# Side-chain changes in a minibinder against SecB

The target was SecB from Alphaproteobacteria, a chaperone that keeps proteins unfolded ahead of export. Its binding site comprised an exposed strand edge, the adjoining sheet face and nearby helices.

Target sequence: MSEDQQAGAMEEGIVPLNITHQYVKDLSFENPGAPALFLQPPDGAPDIAIEVNVTADQIGENLFEVNLHVEAQAKAGETVLFITELDYGAIAEVGDIPEEHKQPLILIEVPRMLFPFARAIISNVTRDGGFPPLMISNVDFVDMYRRSTETAE

Starting 93-residue minibinder: QSIRAVFENVSPEKRRLLSAAFARLDREPDRRFRLKIAVYREGDALVIDAAAIRRRTGKVVGLYRAVIPASMRLTDAFLDRLLENLKRLYEDR

Computed backbone of the complex, before any changes:
Amino acid sequence: MSEDQQAGAMEEGIVPLNITHQYVKDLSFENPGAPALFLQPPDGAPDIAIEVNVTADQIGENLFEVNLHVEAQAKAGETVLFITELDYGAIAEVGDIPEEHKQPLILIEVPRMLFPFARAIISNVTRDGGFPPLMISNVDFVDMYRRSTETAE
Amino acid sequence: QSIRAVFENVSPEKRRLLSAAFARLDREPDRRFRLKIAVYREGDALVIDAAAIRRRTGKVVGLYRAVIPASMRLTDAFLDRLLENLKRLYEDR
Repeated sequence: MSEDQQAGAMEEGIVPLNITHQYVKDLSFENPGAPALFLQPPDGAPDIAIEVNVTADQIGENLFEVNLHVEAQAKAGETVLFITELDYGAIAEVGDIPEEHKQPLILIEVPRMLFPFARAIISNVTRDGGFPPLMISNVDFVDMYRRSTETAE
Repeated sequence: QSIRAVFENVSPEKRRLLSAAFARLDREPDRRFRLKIAVYREGDALVIDAAAIRRRTGKVVGLYRAVIPASMRLTDAFLDRLLENLKRLYEDR
């Protein structure tokens, strides 16, 4: 029989989630139009396309690596201004809770906690690339998760 | 079928291009997983959401969101990259 939720197991302020490490796994930035585009910049605001992936790998009984992958591309018409890609990883420790409750922590809460760091990295690399800093918009990870789990069987 | 996609407020042209791309991915399915995809417009943006779900357990192993300008043309290069990123959700899992 699994341990009942005793007062000890629910020790004051026990959080079922702890991120112990965060790290850049890969970061790239491409500026293919330099220097010409800086000398004759295109008119108007660029079109920005953002892609976000969240994946998780179990690396121990209650230990997971969560990867937040972010891609951003800026274009003026068909001309690419910059492309940047970030793989941002974390090691997450999950408390001893039912397996079905681990998934929302790993796929919603962890990426939500990582996202501001990823945003800052993207902002810094685009600024260092000679562009106005790109501040990627928030992602609703709850909505992403719910759309995937709620409409099916 | 490994892929289920739904479309909301998406132009017929973009729906056809995306459906054809998803069909390409489904030609080499990984039977351990299925993909649920939603494509919808949100203001001036087109949003592509996807989840990779392990069939045996029903657990989600990866989540995907792309946000692109609704006016953006869906080139072959974009569609190829989209398919690569969708595979990343479950490949090697």

The binder's fourth strand paired with the backbone of target Ile50, Val52 and Val54, while its second helix lay across the sheet. Structures and binding outcomes alike came from computation rather than measurement. Each step was compared with the parent sequence, the best design up to that point.

## Step 1: Leu63Met

Leu63Met, in the pairing strand, made predicted binding stronger. Leucine had rested against target Leu107 and Tyr145. Methionine kept these contacts and the backbone hydrogen bond to Val54, and also packed against Val54, Met144 and Ser148. Its longer, flexible chain may have fitted this largely hydrophobic pocket more fully. The change was carried forward.

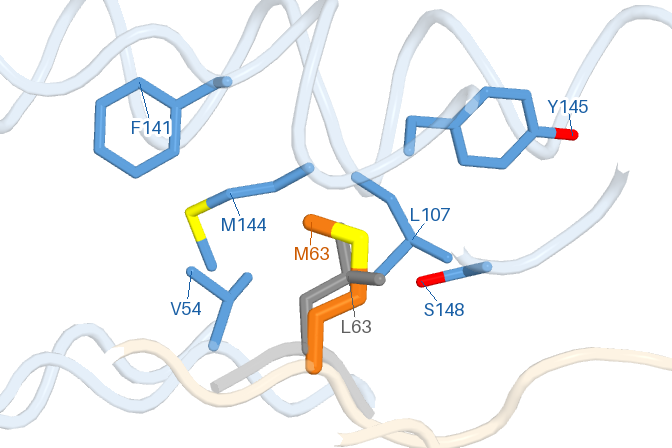
Leu63Met near target Val54, Leu107, Met144 and Tyr145, with the old side chain gray, the new one orange and target residues blue. These views use one predicted model apiece and draw its polar contacts as dashes; the discussion ignores those that don't recur across predictions.

## Step 2: Arg88Gln

Arg88Gln, in the second helix, left predicted binding about the same and was not kept. Arginine had lain against target His69 and formed a salt bridge with Glu85, whereas glutamine only grazed Asn53, Thr55 and His69. The charge pair apparently contributed little.

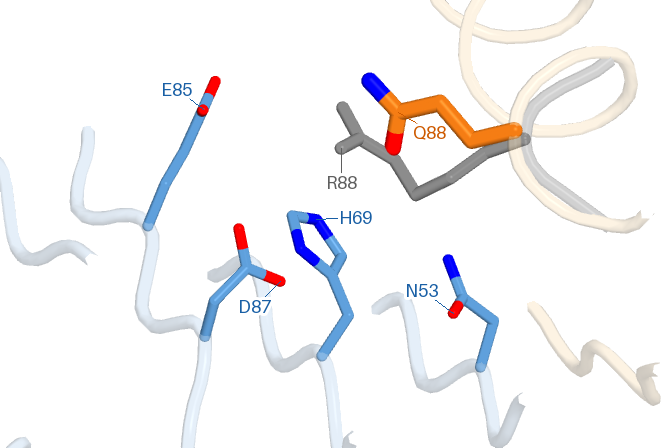
Arg88Gln near target Asn53, His69, Glu85 and Asp87.

## Step 3: Ile68Arg

The predicted effect of Ile68Arg was neutral, so the parent sequence stood. Both side chains at this pairing-strand position touched target Ala49, suggesting that arginine's aliphatic stem could substitute for isoleucine.

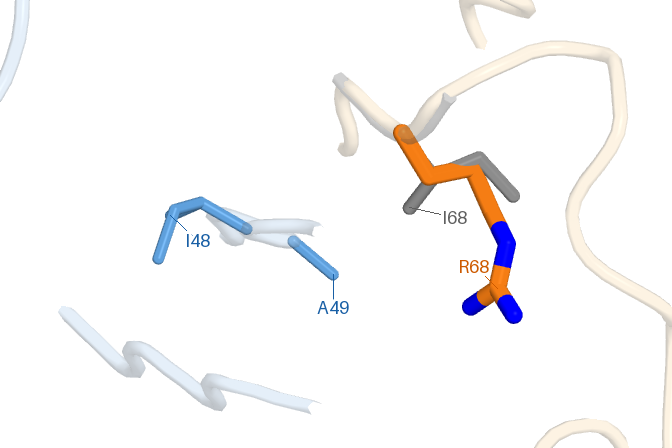
Ile68Arg beside target Ile48 and Ala49.

## Step 4: Ile68Phe

Ile68Phe brought a predicted gain and entered the parent sequence. The ring lay on target Ala49, as isoleucine had, but new contacts appeared around it: binder Arg73 and Thr75 met target Glu78, and binder Phe78 reached Ala49. The larger hydrophobic group may have helped seat the neighboring loop and helix.

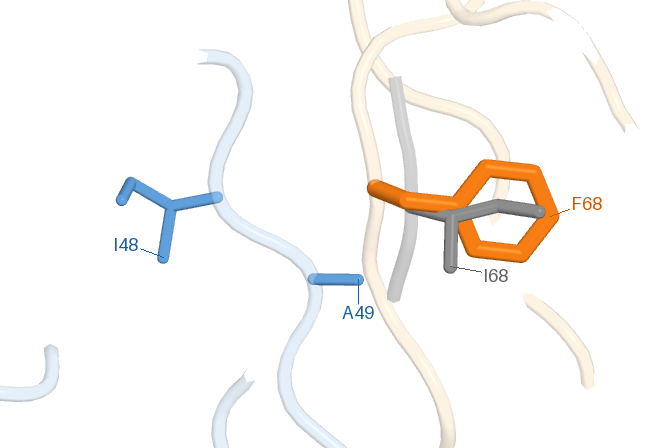
Ile68Phe beside target Ile48 and Ala49.

## Step 5: Arg65Asn

With Arg65Asn, predicted binding was weaker, and the change was dropped. This strand position still paired with target Val52 and touched Met144, but the short, neutral amide lost the salt bridge to Asp143. That attraction seemingly mattered more than any repulsion from nearby target Arg147.

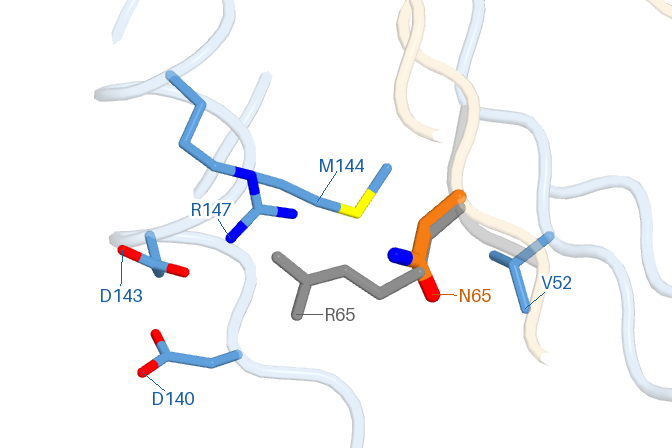
Arg65Asn near target Val52, Asp143, Met144 and Arg147.

## Step 6: Met63Leu

The reversal Met63Leu made no clear difference to predicted binding, and methionine stayed. Leucine held on to target Met144 and Tyr145, though it no longer packed against Val54 or Leu107. With binder Phe68 now present, the advantage seen in the first step was not reproduced, so any preference between these hydrophobic residues appeared to depend on context.

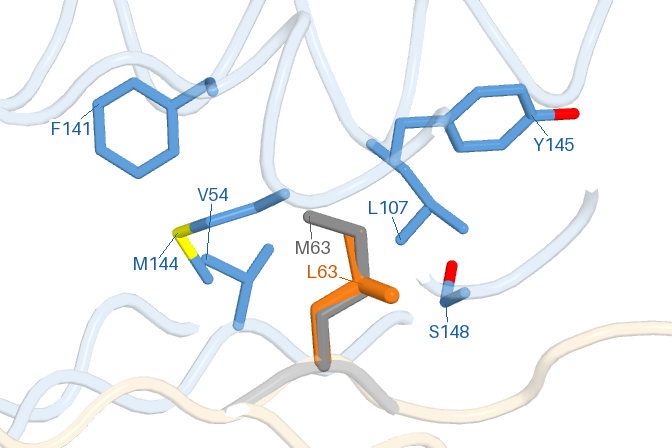
Met63Leu among target Val54, Leu107, Met144 and Tyr145.

## Step 7: Ala66Thr

Ala66Thr caused a large predicted loss and was discarded. Threonine retained alanine's contact with target Glu51 and added a hydrogen bond to the Ile50 backbone. However, binder Met72, Thr75 and Phe78 lost contacts with target Asp47, Glu78 and Ala49, respectively. A branched side chain in the pairing strand may have crowded the interface and displaced this neighboring segment.

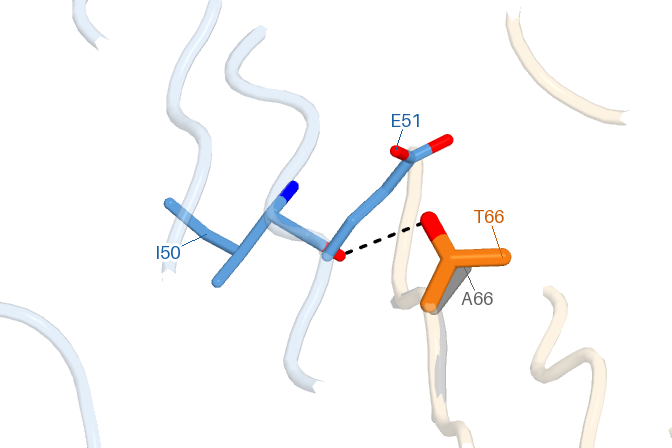
Ala66Thr beside target Ile50 and Glu51.

## Step 8: Arg24Ala

Predicted binding was essentially unchanged by Arg24Ala, which was not retained. The position lay in the first helix, where neither residue made lasting contact with SecB.

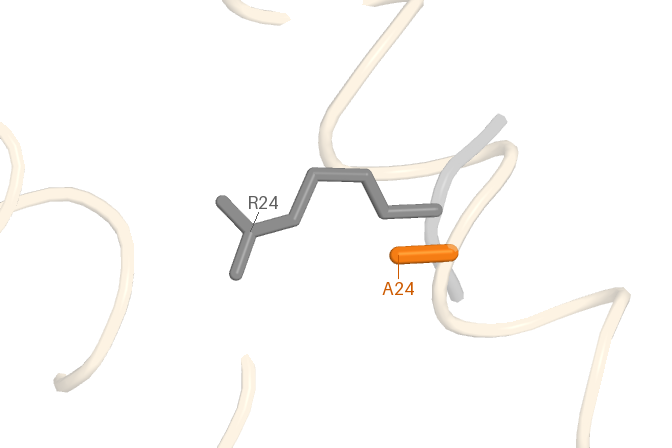
Arg24Ala, with no target residue close enough to be drawn.

## Step 9: Leu89Gln

Leu89Gln, in the second helix, had a positive predicted effect and was adopted. Leucine had packed against target Asn53, while glutamine only brushed Asn53 and Thr55, and binder Ala66 lost contact with target Glu51. These contacts did not explain the gain, although a neutral amide may suit this polar surface better than a hydrocarbon.

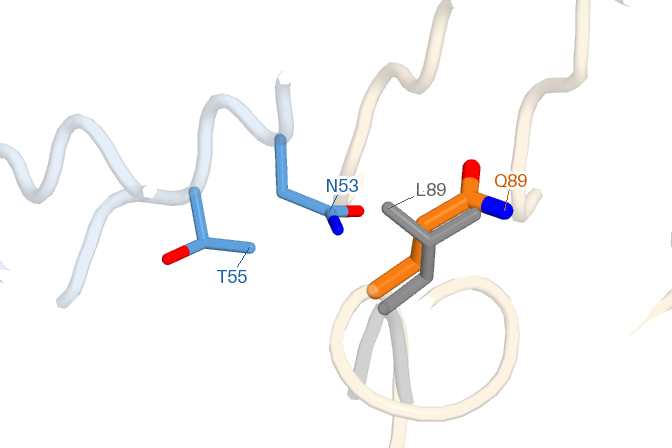
Leu89Gln near target Asn53 and Thr55.

## Step 10: Met63Ser

Met63Ser made predicted binding far weaker, so methionine remained. Serine preserved the backbone bond to target Val54 but gave up all packing against Val54, Leu107, Met144, Tyr145 and Ser148. Binder Lys36 also lost its hydrogen bonds to the backbone of target Arg147 and Ser148. A small polar group probably left the pocket empty, where either methionine or leucine could occupy it.

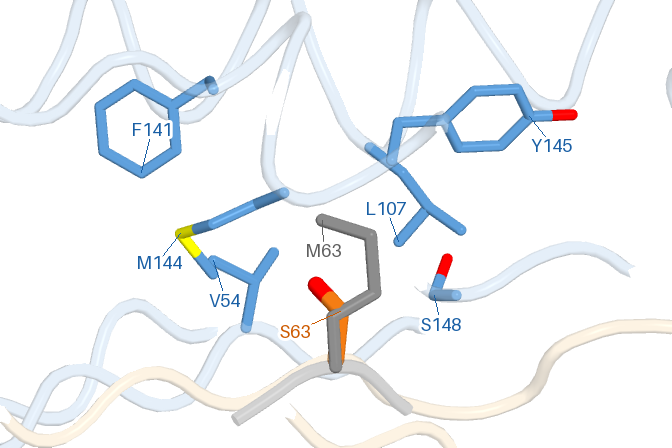
Met63Ser among target Val54, Leu107, Met144, Tyr145 and Ser148.

## Step 11: Ile53Leu

Ile53Leu produced neither a predicted gain nor a loss, and isoleucine was kept. From the binder's third strand, both isomers made only glancing contact with target Ser148, so their different branching probably mattered little.

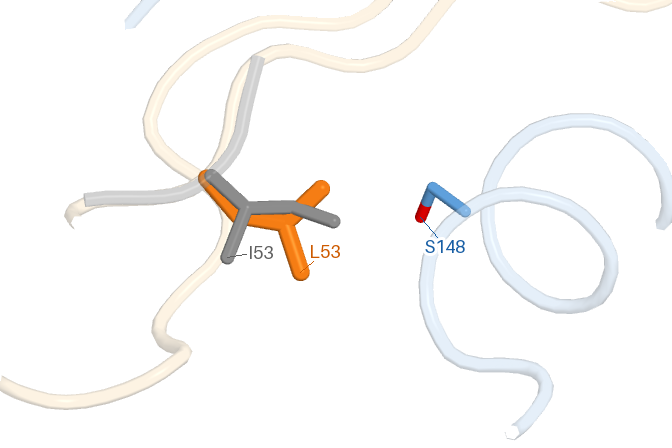
Ile53Leu near target Ser148.

## Step 12: Gln89Asp

The predicted effect of Gln89Asp was negative, and the parent sequence was unchanged. Aspartate formed a hydrogen bond with target Asn53, which glutamine had merely skimmed. That bond may not have repaid the cost of desolvating a carboxylate and placing it on an already acidic sheet.

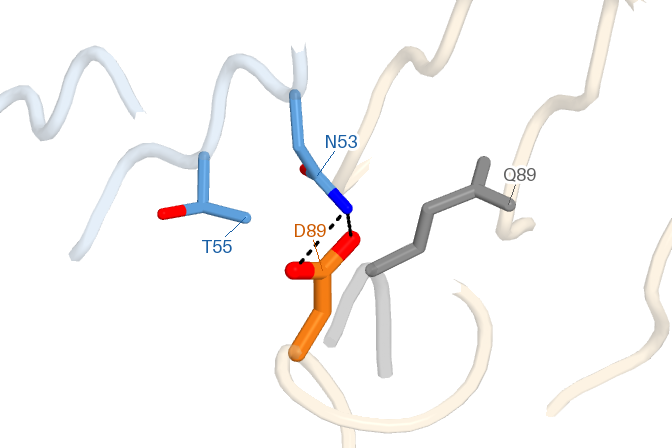
Gln89Asp near target Asn53 and Thr55.

## Step 13: Pro69Phe

A large predicted loss followed Pro69Phe, at the end of the pairing strand, and the change was rejected. Both residues touched target Asp47, but binder Arg73 and Thr75 came away from target Glu78, and binder Phe78 from Ala49. Proline's constrained backbone may have been setting the path of the following loop, or the aromatic ring may have been too bulky.

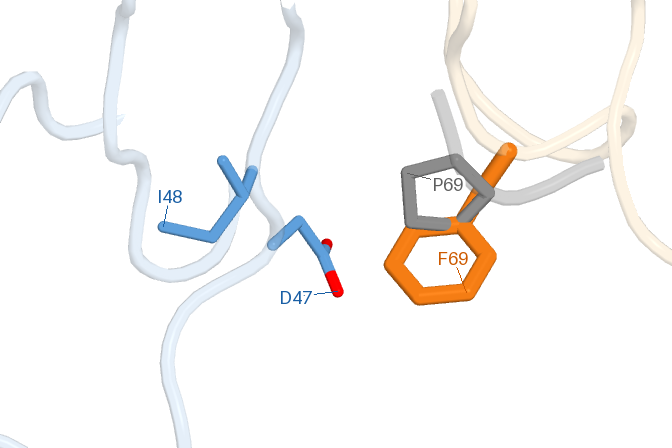
Pro69Phe beside target Asp47 and Ile48.

## Step 14: Arg65Phe

Arg65Phe weakened predicted binding and was set aside. Phenylalanine kept the pairing with target Val52 and the contact with Met144, and reached Val139 as well, but could form no salt bridge with Asp143. Since asparagine had also been unfavorable, the positive charge seemed more valuable here than extra hydrophobic contact.

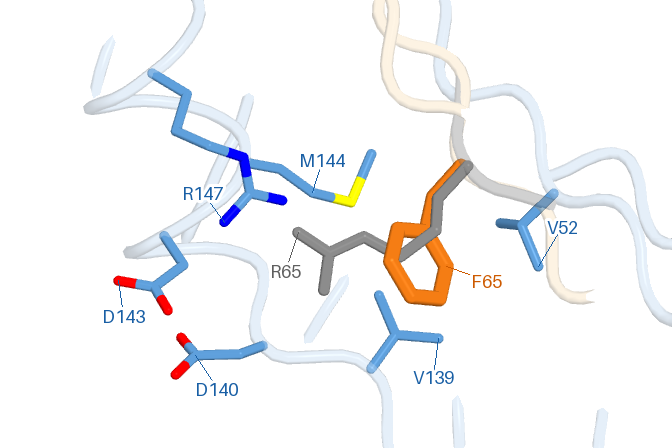
Arg65Phe near target Val52, Val139, Asp143 and Met144.

## Step 15: Gly62Gln

Gly62Gln gave a predicted loss, leaving glycine in the pairing strand. Glycine had scarcely touched target Val54 and Thr55. Glutamine hydrogen-bonded to Asn53 and packed against it and Thr55, while binder Arg93 ceased to pack on Thr55. The added side chain may have competed for space with the binder's C-terminal end.

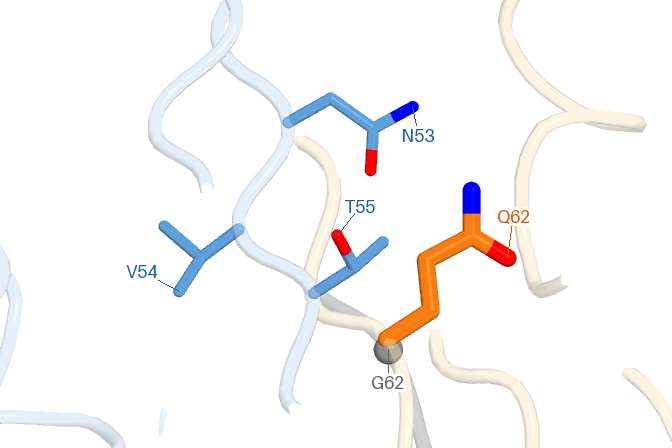
Gly62Gln near target Asn53, Val54 and Thr55.

## Step 16: Phe68Pro

Predicted binding was much weaker with Phe68Pro, which was not taken forward. The packing on target Ala49 dwindled to slight contact with Ile48 and Ala49, and distant binder residues Lys36, Val60 and Met63 lost their contacts with target Ser148. Unlike isoleucine, arginine or phenylalanine, proline lacks a backbone NH and fits poorly within a strand, so it may have shifted the whole interface.

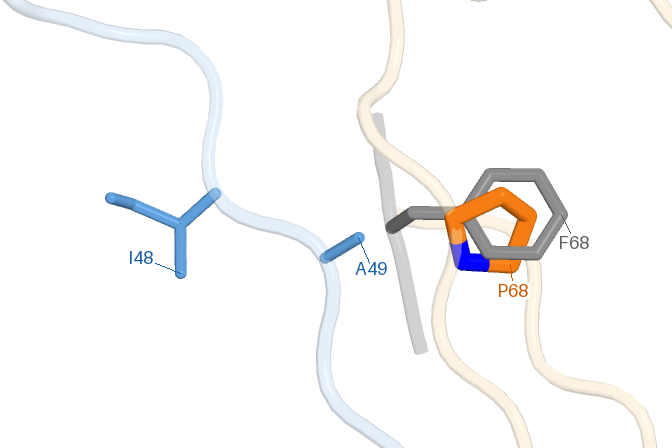
Phe68Pro beside target Ile48 and Ala49.

## Step 17: Phe78His

Phe78His, in the second helix, had a negative predicted effect and was not kept. Phenylalanine had covered target Ala49 and Gln73, but histidine made no persistent contact, and binder Arg73 and Thr75 no longer packed against target Glu78. The smaller, more polar ring was probably less able to hold this region against the sheet.

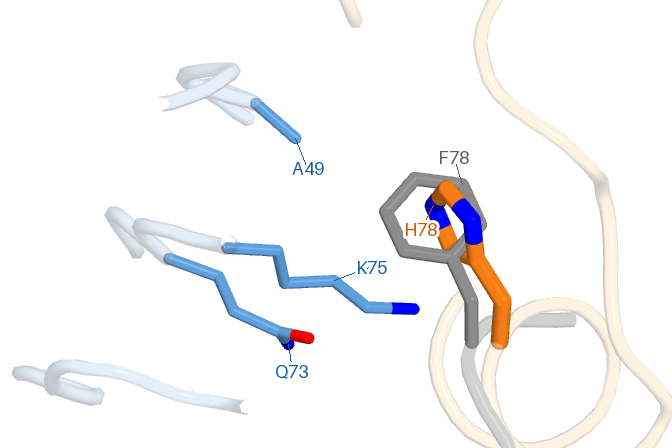
Phe78His near target Ala49, Gln73 and Lys75.

## The resulting design

The best design carried Leu63Met + Ile68Phe + Leu89Gln. Its predicted binding was far stronger than that of the starting design, and its interface was modelled with confidence.

Final sequence: QSIRAVFENVSPEKRRLLSAAFARLDREPDRRFRLKIAVYREGDALVIDAAAIRRRTGKVVGMYRAVFPASMRLTDAFLDRLLENLKRQYEDR

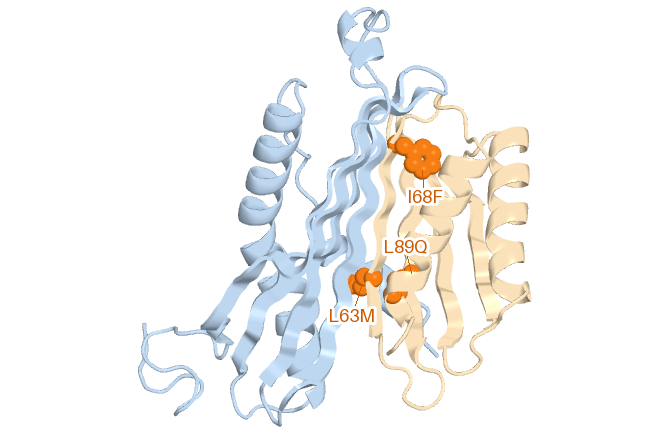
The whole final complex, with the target pale blue, the binder pale orange and side chains that differ from the start as orange spheres.

## What SecB wants from a binder

The predictions favored a strand pairing through binder positions 63, 65 and 67 with target Val54, Val52 and Ile50. Position 63 needed a sizeable hydrophobic side chain, methionine or leucine, in the pocket near target Met144 and Tyr145. Position 65 did best with arginine facing target Asp143. Phenylalanines at 68 and 78 were favored over target Ala49, with proline at 69 leading into the loop. At 89, beside target Asn53 and Thr55, neutral glutamine was preferred to leucine or aspartate. Positions 24, 53 and 88 tolerated the single change tried at each.

The predictions argued most strongly against serine at 63, threonine at 66, proline at 68 and phenylalanine at 69, and also against removing the charge at 65 or placing histidine at 78. They favored keeping Gly62 and Ala66 small: at those positions, as at 89, a new hydrogen bond to the target came with weaker predicted binding.